# Side-chain requirements of a minibinder against a Microbacteriaceae serine/threonine protein phosphatase

The target is a serine/threonine protein phosphatase from Microbacteriaceae, or possibly one domain of it.

Target sequence: MIPDDWMPHRRADGEVVGYVRLAEGALFQAVDLLGRPMGDPAEWHAIEAMLDEHSIAWLDGTWSYAIEEGLAVRVRIAEVSPARVALVEDRLGSIDGAAPVRYELDVPVEPGVLEPAAPLTEWPPPAP

Starting binder sequence: MSLIEKNFKKIVEEIEASGGEYGNYRFKVDLSDDDDPSEVYIYITEKGIELYSKSGSPNPEYIELARLILRYLRER

Predicted complex (target, then binder):
Amino acid sequence: MIPDDWMPHRRADGEVVGYVRLAEGALFQAVDLLGRPMGDPAEWHAIEAMLDEHSIAWLDGTWSYAIEEGLAVRVRIAEVSPARVALVEDRLGSIDGAAPVRYELDVPVEPGVLEPAAPLTEWPPPAP
Amino acid sequence: MSLIEKNFKKIVEEIEASGGEYGNYRFKVDLSDDDDPSEVYIYITEKGIELYSKSGSPNPEYIELARLILRYLRER
């Protein structure tokens, strides 16, 4: 759950794109929609510019989700809220017939649990 | 014996034949009895196991197999 003292930052269209929290020295820290700090502490307007530029498009694409230590699967981010992130299977060339597998994570997302992954452009994936 | 157990034993045998070393292994796995348009690959690296499927995340049977392999690698 996003802490109550983190201030939501909204784009002009009203969409929340991240949070601002107080930092040392009358500076502020930008926080992304996954609850992770981004960039260095800075003055208020710089933080707003960071969040507006970062926006939400970075959530698109393929992610690696560590189901447990040492075991990862490929997912897409389906939904983000102050409490949870919903993940769905990354459907590379899938044939429809069943509901996609879903996962849910608490926000803030812990380091190493959810990280960007390179898109798959071929099948089978190249050997590591 | 289940398909999961059969595939697990084959993978363990191949890893042990290679000297049991952590390394870059890639196994194509089929846990179905018929032609399945979905293919699953299990990649084993120094960082652990990663599953790849055409339909995205593999179904739970492939995750169960991956957990067996991970346990074997940790306990040997």

All structures and effects described here come from a prediction model and may not correspond to real binding.

## The paired strands and the target's tail

According to the model, L51F+I63M weakens the interface, and the starting design remains the incumbent. Binder L51, in the third strand, pairs its backbone with target A72 and packs against target L71 and V73, while I63, in the second helix, only grazes the target. The variant cannot be placed confidently. Phenylalanine may be too bulky here, although its effect is inseparable from that of methionine.

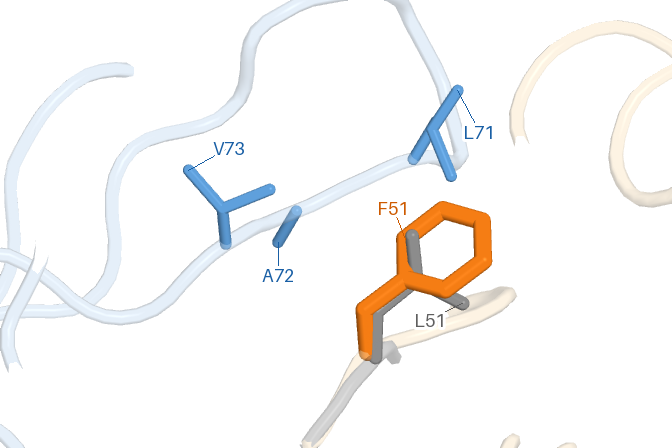
L51F beside target L71, A72 and V73, with the old side chain in gray, the new one in orange and target residues in blue. The close-ups each come from a single predicted structure, whose polar contacts are dashed; the text goes by what most predictions agree on, which may be fewer bonds.

For I49E+E50R, the prediction is much worse binding. In the incumbent, binder I49 forms backbone hydrogen bonds with target G70 and A72 and rests on target L71, and binder E50 lies against target A72. No reliable pose survives. Plausibly, glutamate is a poor neighbour for the leucine, or arginine is repelled by nearby target R74.

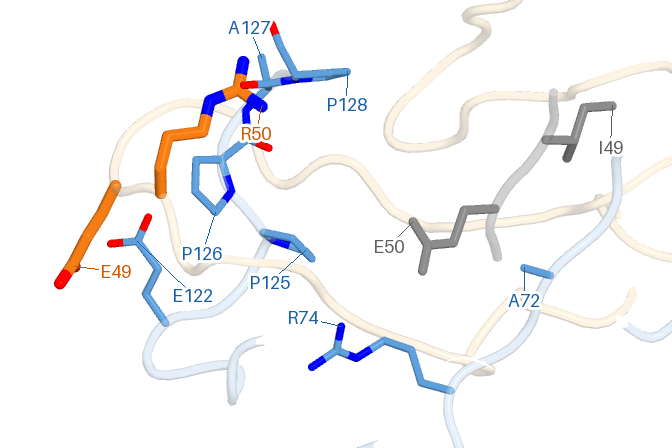
I49E+E50R laid onto the earlier pose, with target A72, R74 and P125 to P128.

With N24K+R26Q in place, the binder is predicted to match the incumbent, which is retained. Binder N24 packs on target P128, and R26 donates a hydrogen bond to the backbone of target P125, both in the proline-rich C-terminal tail. The lysine makes no lasting contact and the glutamine only brushes the tail, while binder S57 gains contact with target V101. The original contacts therefore seem dispensable.

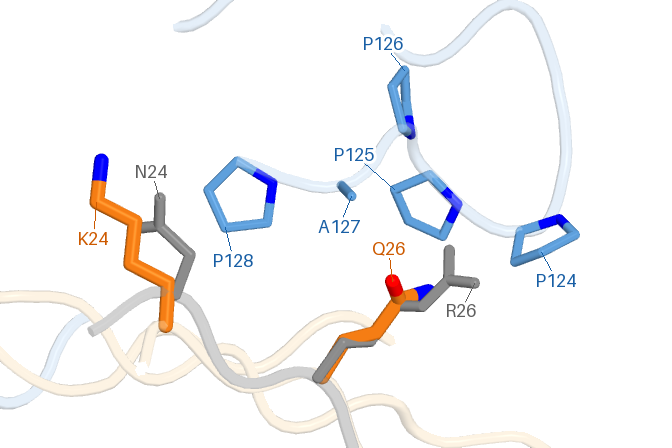
N24K+R26Q beside target residues P124 to P128.

When L51V+L70E is present, the binder's hold is expected to loosen greatly, and no dependable pose emerges. Valine shortens the side chain that reaches target L71 and V73. Binder L70, which lies on target G70 from the second helix, becomes an acid close to target E68 and E69. Lost packing and charge repulsion are both credible causes.

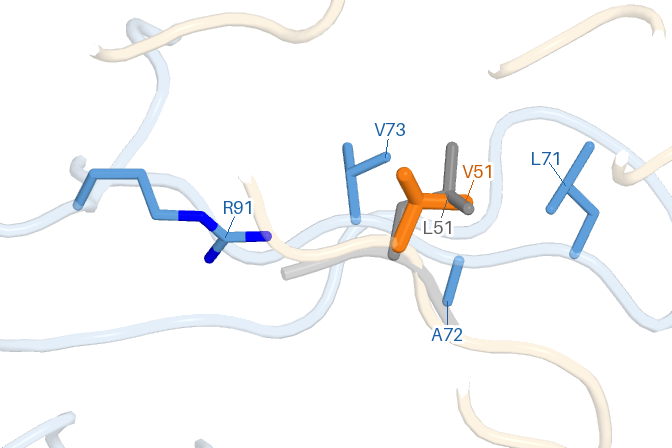
L51V with target L71, A72, V73 and R91.

## The margins of the sheet

The model finds that T45W+K54M severely weakens the interface. Binder T45, in the second strand, touches target P128, and loop residue K54 packs on target W123 while bonding to target L92 through the backbone. The variant's placement is uncertain. Methionine could in principle keep the backbone bond, so crowding by tryptophan or loss of the lysine's charge may matter more.

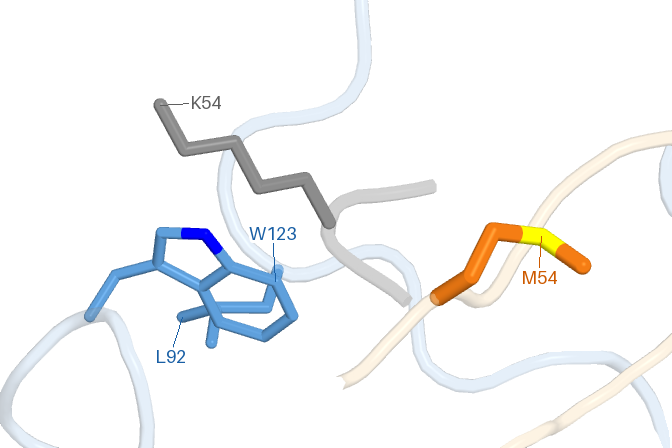
K54M laid onto the earlier pose, with target L92 and W123.

For E39N+S57D, two loop mutations, the call is no appreciable difference in predicted binding, and the incumbent stays. Binder E39 packs against and hydrogen-bonds to target W123, which the shorter asparagine scarcely reaches. Binder S57 has no regular partner, and aspartate only skims target E89. The bond to the tryptophan apparently contributes little.

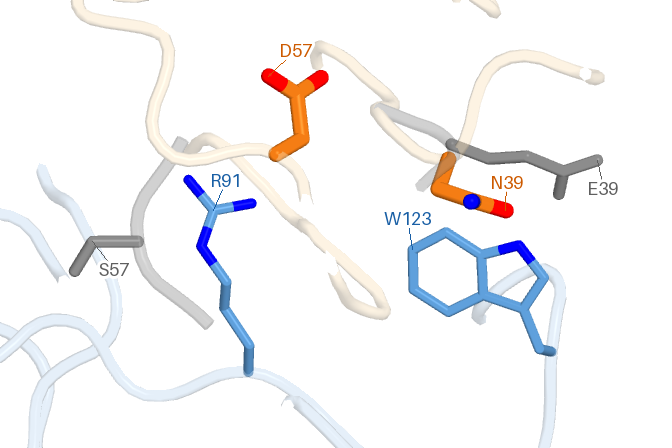
E39N+S57D near target R91 and W123, with the old binder laid onto the new pose.

Carrying Y52F+N59R, the binder is predicted to outbind the incumbent and replaces it. Binder F52 keeps the tyrosine's contacts with target R74, L120, W123 and P125, and removing a hydroxyl may suit this largely nonpolar pocket. Binder residue 59 has no stable target contact before or after.

Elsewhere, binder N24 gains a hydrogen bond to the backbone of target P128, and binder S57 engages target E89 and V101. Binder E50 and L51 lose their packing on target A72 and V73, respectively. Neither mutation can be credited alone.

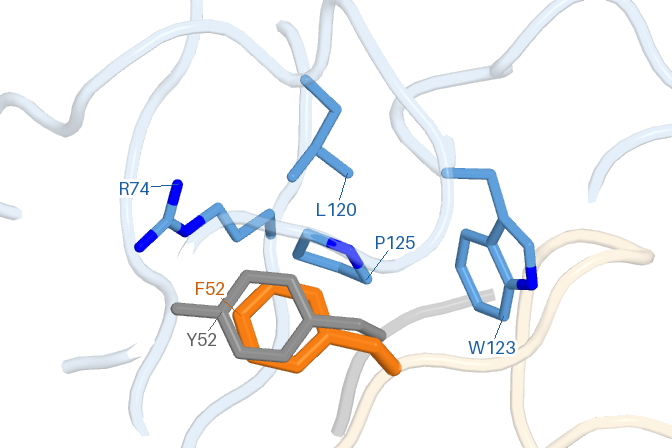
Y52F among target R74, L120, W123 and P125.

Once E50K+F52I is introduced, the modelled hold loosens sharply. Binder E50 forms a salt bridge with target R74 in the incumbent, whereas lysine merely grazes target A72. Isoleucine meets the same pocket residues as binder F52, but contacts along the target's tail rearrange, with binder R26 and Y41 gaining and N24, Y43 and T45 losing. A branched side chain may fill the pocket less well than a flat ring, though the broken salt bridge confounds this reading.

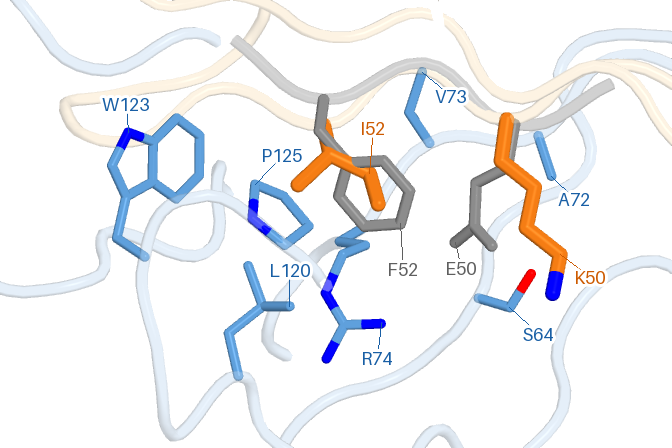
E50K+F52I with target A72, R74, L120, W123 and P125.

## The second helix and the acidic turn

The model indicates that E50L+L70Y greatly weakens the interface, leaving no trustworthy pose. Leucine at binder position 50 cannot form the salt bridge to target R74, and tyrosine at binder position 70 puts a large ring where leucine lies against target G70. Either change could be responsible.

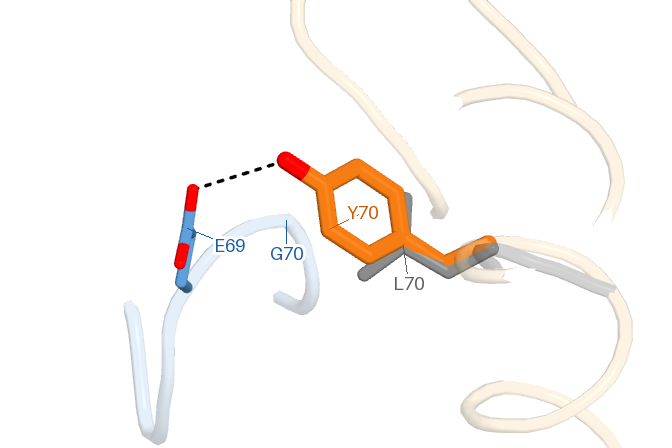
L70Y beside target E69 and G70.

For S57E+L70R, the prediction is better binding, and this variant becomes the incumbent. Binder E57 keeps the backbone hydrogen bond to target E89 and trades packing on target V101 for a salt bridge with target R102. Binder R70 still lies on target G70, but adds a salt bridge to target E68 and a hydrogen bond to the backbone of target E69. Both mutations complement local charge, and a benefit from arginine would fit the poor result with glutamate at position 70.

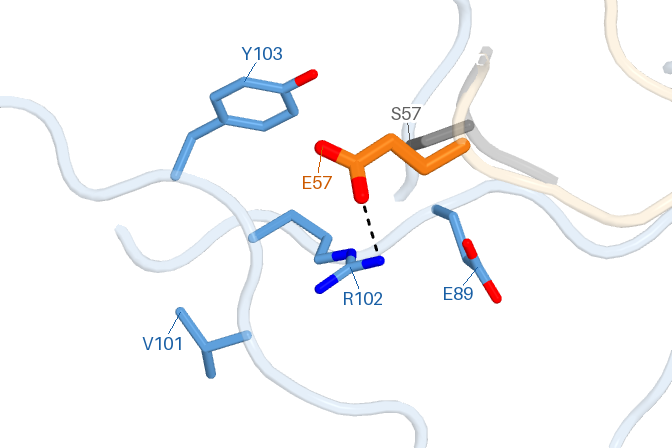
S57E with target E89, V101, R102 and Y103.

With L51R+R74M in place, the binder is expected to fall far short of the incumbent, and the model cannot settle on a pose. Arginine brings a charge to the nonpolar contact between binder L51 and target L71. Methionine cannot supply the hydrogen bond that binder R74 donates to the backbone of target E69. Burial of the new charge is a likely, but unisolated, cause.

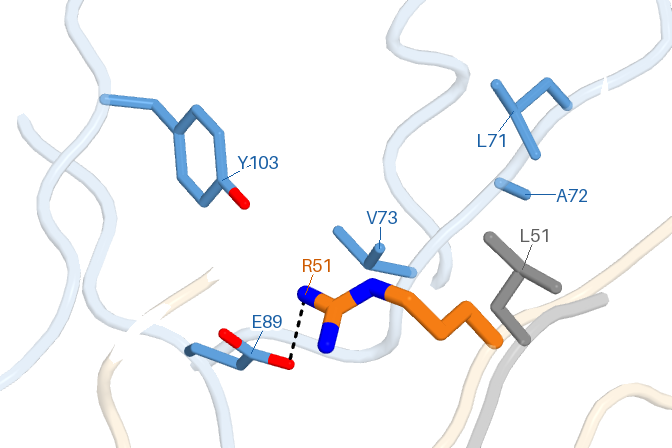
L51R with target L71, A72, V73, E89 and Y103.

## The third strand and its surroundings

Provided V40Y+E50K+S53Y is present, the predicted hold tightens, and all three mutations pass into the incumbent. Binder S53 hardly reaches target W123, whereas Y53 packs on target V73 and makes a backbone hydrogen bond to target R74. Binder K50 gives up the salt bridge to that arginine and only grazes target S64 and A72. Binder residue 40 has no lasting target contact in either form.

Nearby, binder K54 regains its backbone bond with target L92 and binder S55 meets target R91, although binder E57 leaves target R102. The gain may come from extending the strand pairing. Lysine at position 50 is evidently acceptable here, which casts more suspicion on F52I in the earlier step.

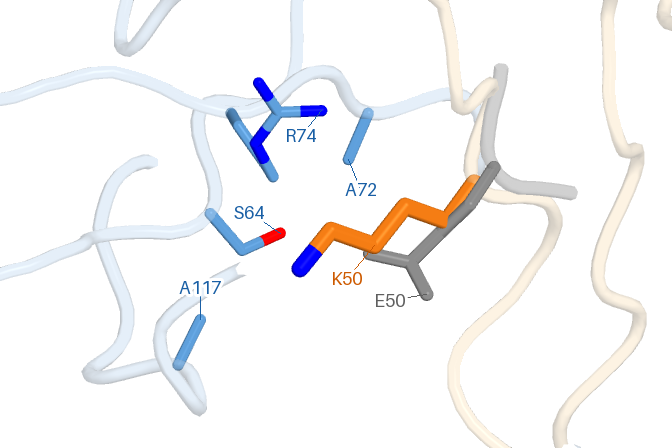
E50K with target S64, A72, R74 and A117.

In the model, K50E+L68R weakens the interface. Binder E50 restores the salt bridge with target R74 and packs on target A72, but binder Y53 loses its hydrogen bond to that arginine and binder S55 leaves target R91. Binder residue 68, in the second helix, has no consistent target contact either way. The salt bridge may compete with the Y53 bond, or the helix mutation may disturb the fold.

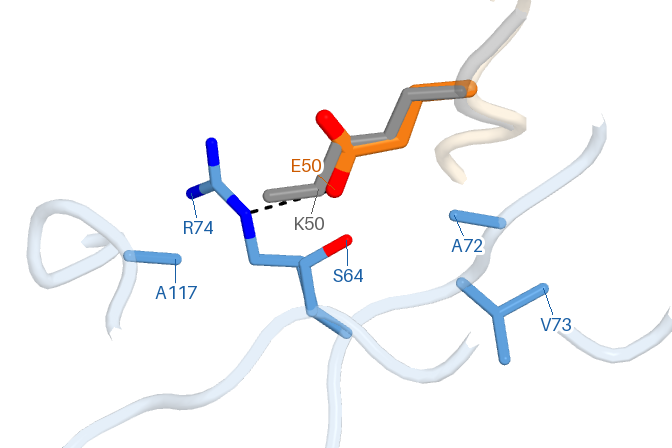
K50E with target S64, A72, V73, R74 and A117.

For I49Y+L51M, the call is much weaker predicted binding. Binder M51 preserves the leucine's contacts with target L71 and A72, but Y49 loses the isoleucine's backbone bonds and packing, only brushing target G70. The pose shifts, and binder N24 and R26 lose their packing on the target's tail. This suggests that disturbing one end of the strand pairing can displace distant contacts.

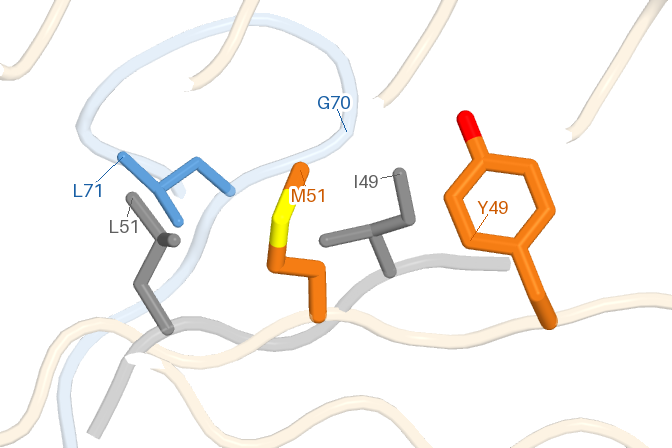
I49Y+L51M near target G70 and L71, with the old binder laid onto the new pose.

With Y43W+L51V, the binder is predicted to underperform the incumbent by a wide margin and has no well-defined pose. Binder Y43 hydrogen-bonds to the backbone of target P125 and P126 and packs on target P125 and P128. Tryptophan is larger and lacks its hydroxyl. Valine again shortens the binder's reach toward target L71, so the loss cannot be assigned to the tail alone.

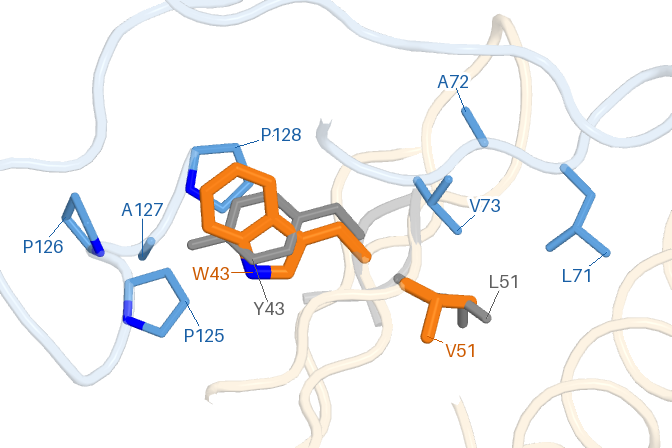
Y43W+L51V with target L71 to V73 and P125 to P128.

When K50E+I69L is present, the hold is expected to loosen. Binder residue 69, in the second helix, makes no persistent target contact as isoleucine or leucine. Binder E50 again forms its salt bridge with target R74, and binder Y53 again loses its bond to that residue. The recurrence with a different, conservative partner mutation supports the inference that the two interactions compete.

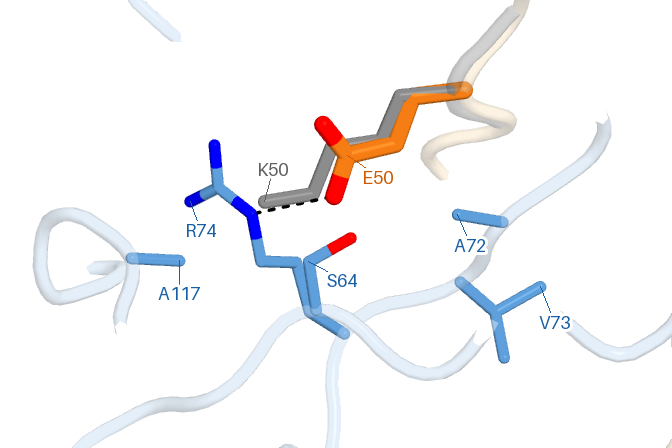
K50E beside target S64, A72, V73, R74 and A117.

The model has S18A+S32D weakening the interface markedly. Neither binder position, in the first helix and a loop respectively, holds a target contact before or after. Nevertheless, binder Y53 and K54 lose their backbone bonds to target R74 and L92, while binder L51 gains packing on target V73. Direct contacts do not explain how these mutations cause the change.

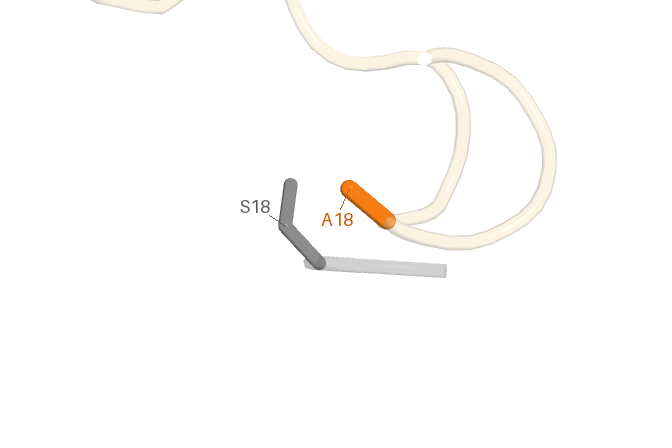
S18A, with no target residue close enough to be drawn.

## What the target asks of a binder

The best design carries V40Y+E50K+Y52F+S53Y+S57E+N59R+L70R. It is predicted to bind far better than the starting design, with a confidently modelled interface.

Final binder sequence: MSLIEKNFKKIVEEIEASGGEYGNYRFKVDLSDDDDPSEYYIYITEKGIKLFYKSGEPRPEYIELARLIRRYLRER

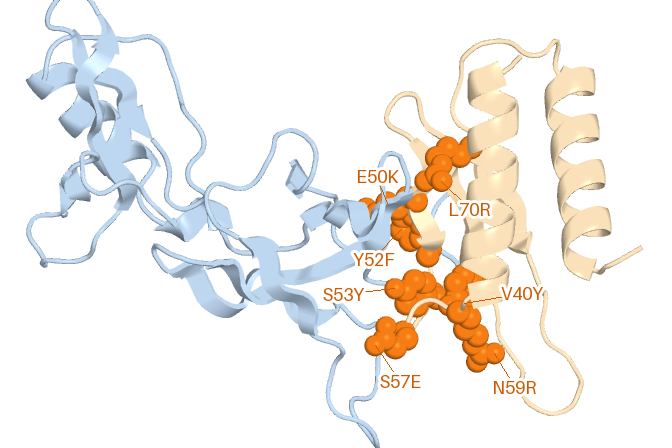
The final complex, with the target in pale blue, the binder in pale orange and side chains that differ from the start as orange spheres.

The predictions favor an intact strand pairing with target G70 to R74, with binder I49 and L51 presenting aliphatic side chains to target L71. Every variant altering either position fares worse, although each carries a second mutation. They also favor aromatic residues around this strand: binder F52 in the pocket of target R74, L120, W123 and P125, Y53 over target V73, and Y41 and Y43 along the proline-rich tail. At the acidic turn formed by target E68 and E69, they favor positive charge, supplied by binder R67 and R70.

Binder positions 24, 26 and 39 appear tolerant, and position 57 accommodates serine or an acid. The predictions discourage charge or altered bulk at binder positions 49 and 51, isoleucine at 52, an acid or a ring at 70, and tryptophan at 43 or 45, all on evidence from paired mutations. Once binder Y53 is present, they favor lysine over glutamate at position 50, even though glutamate offers a salt bridge.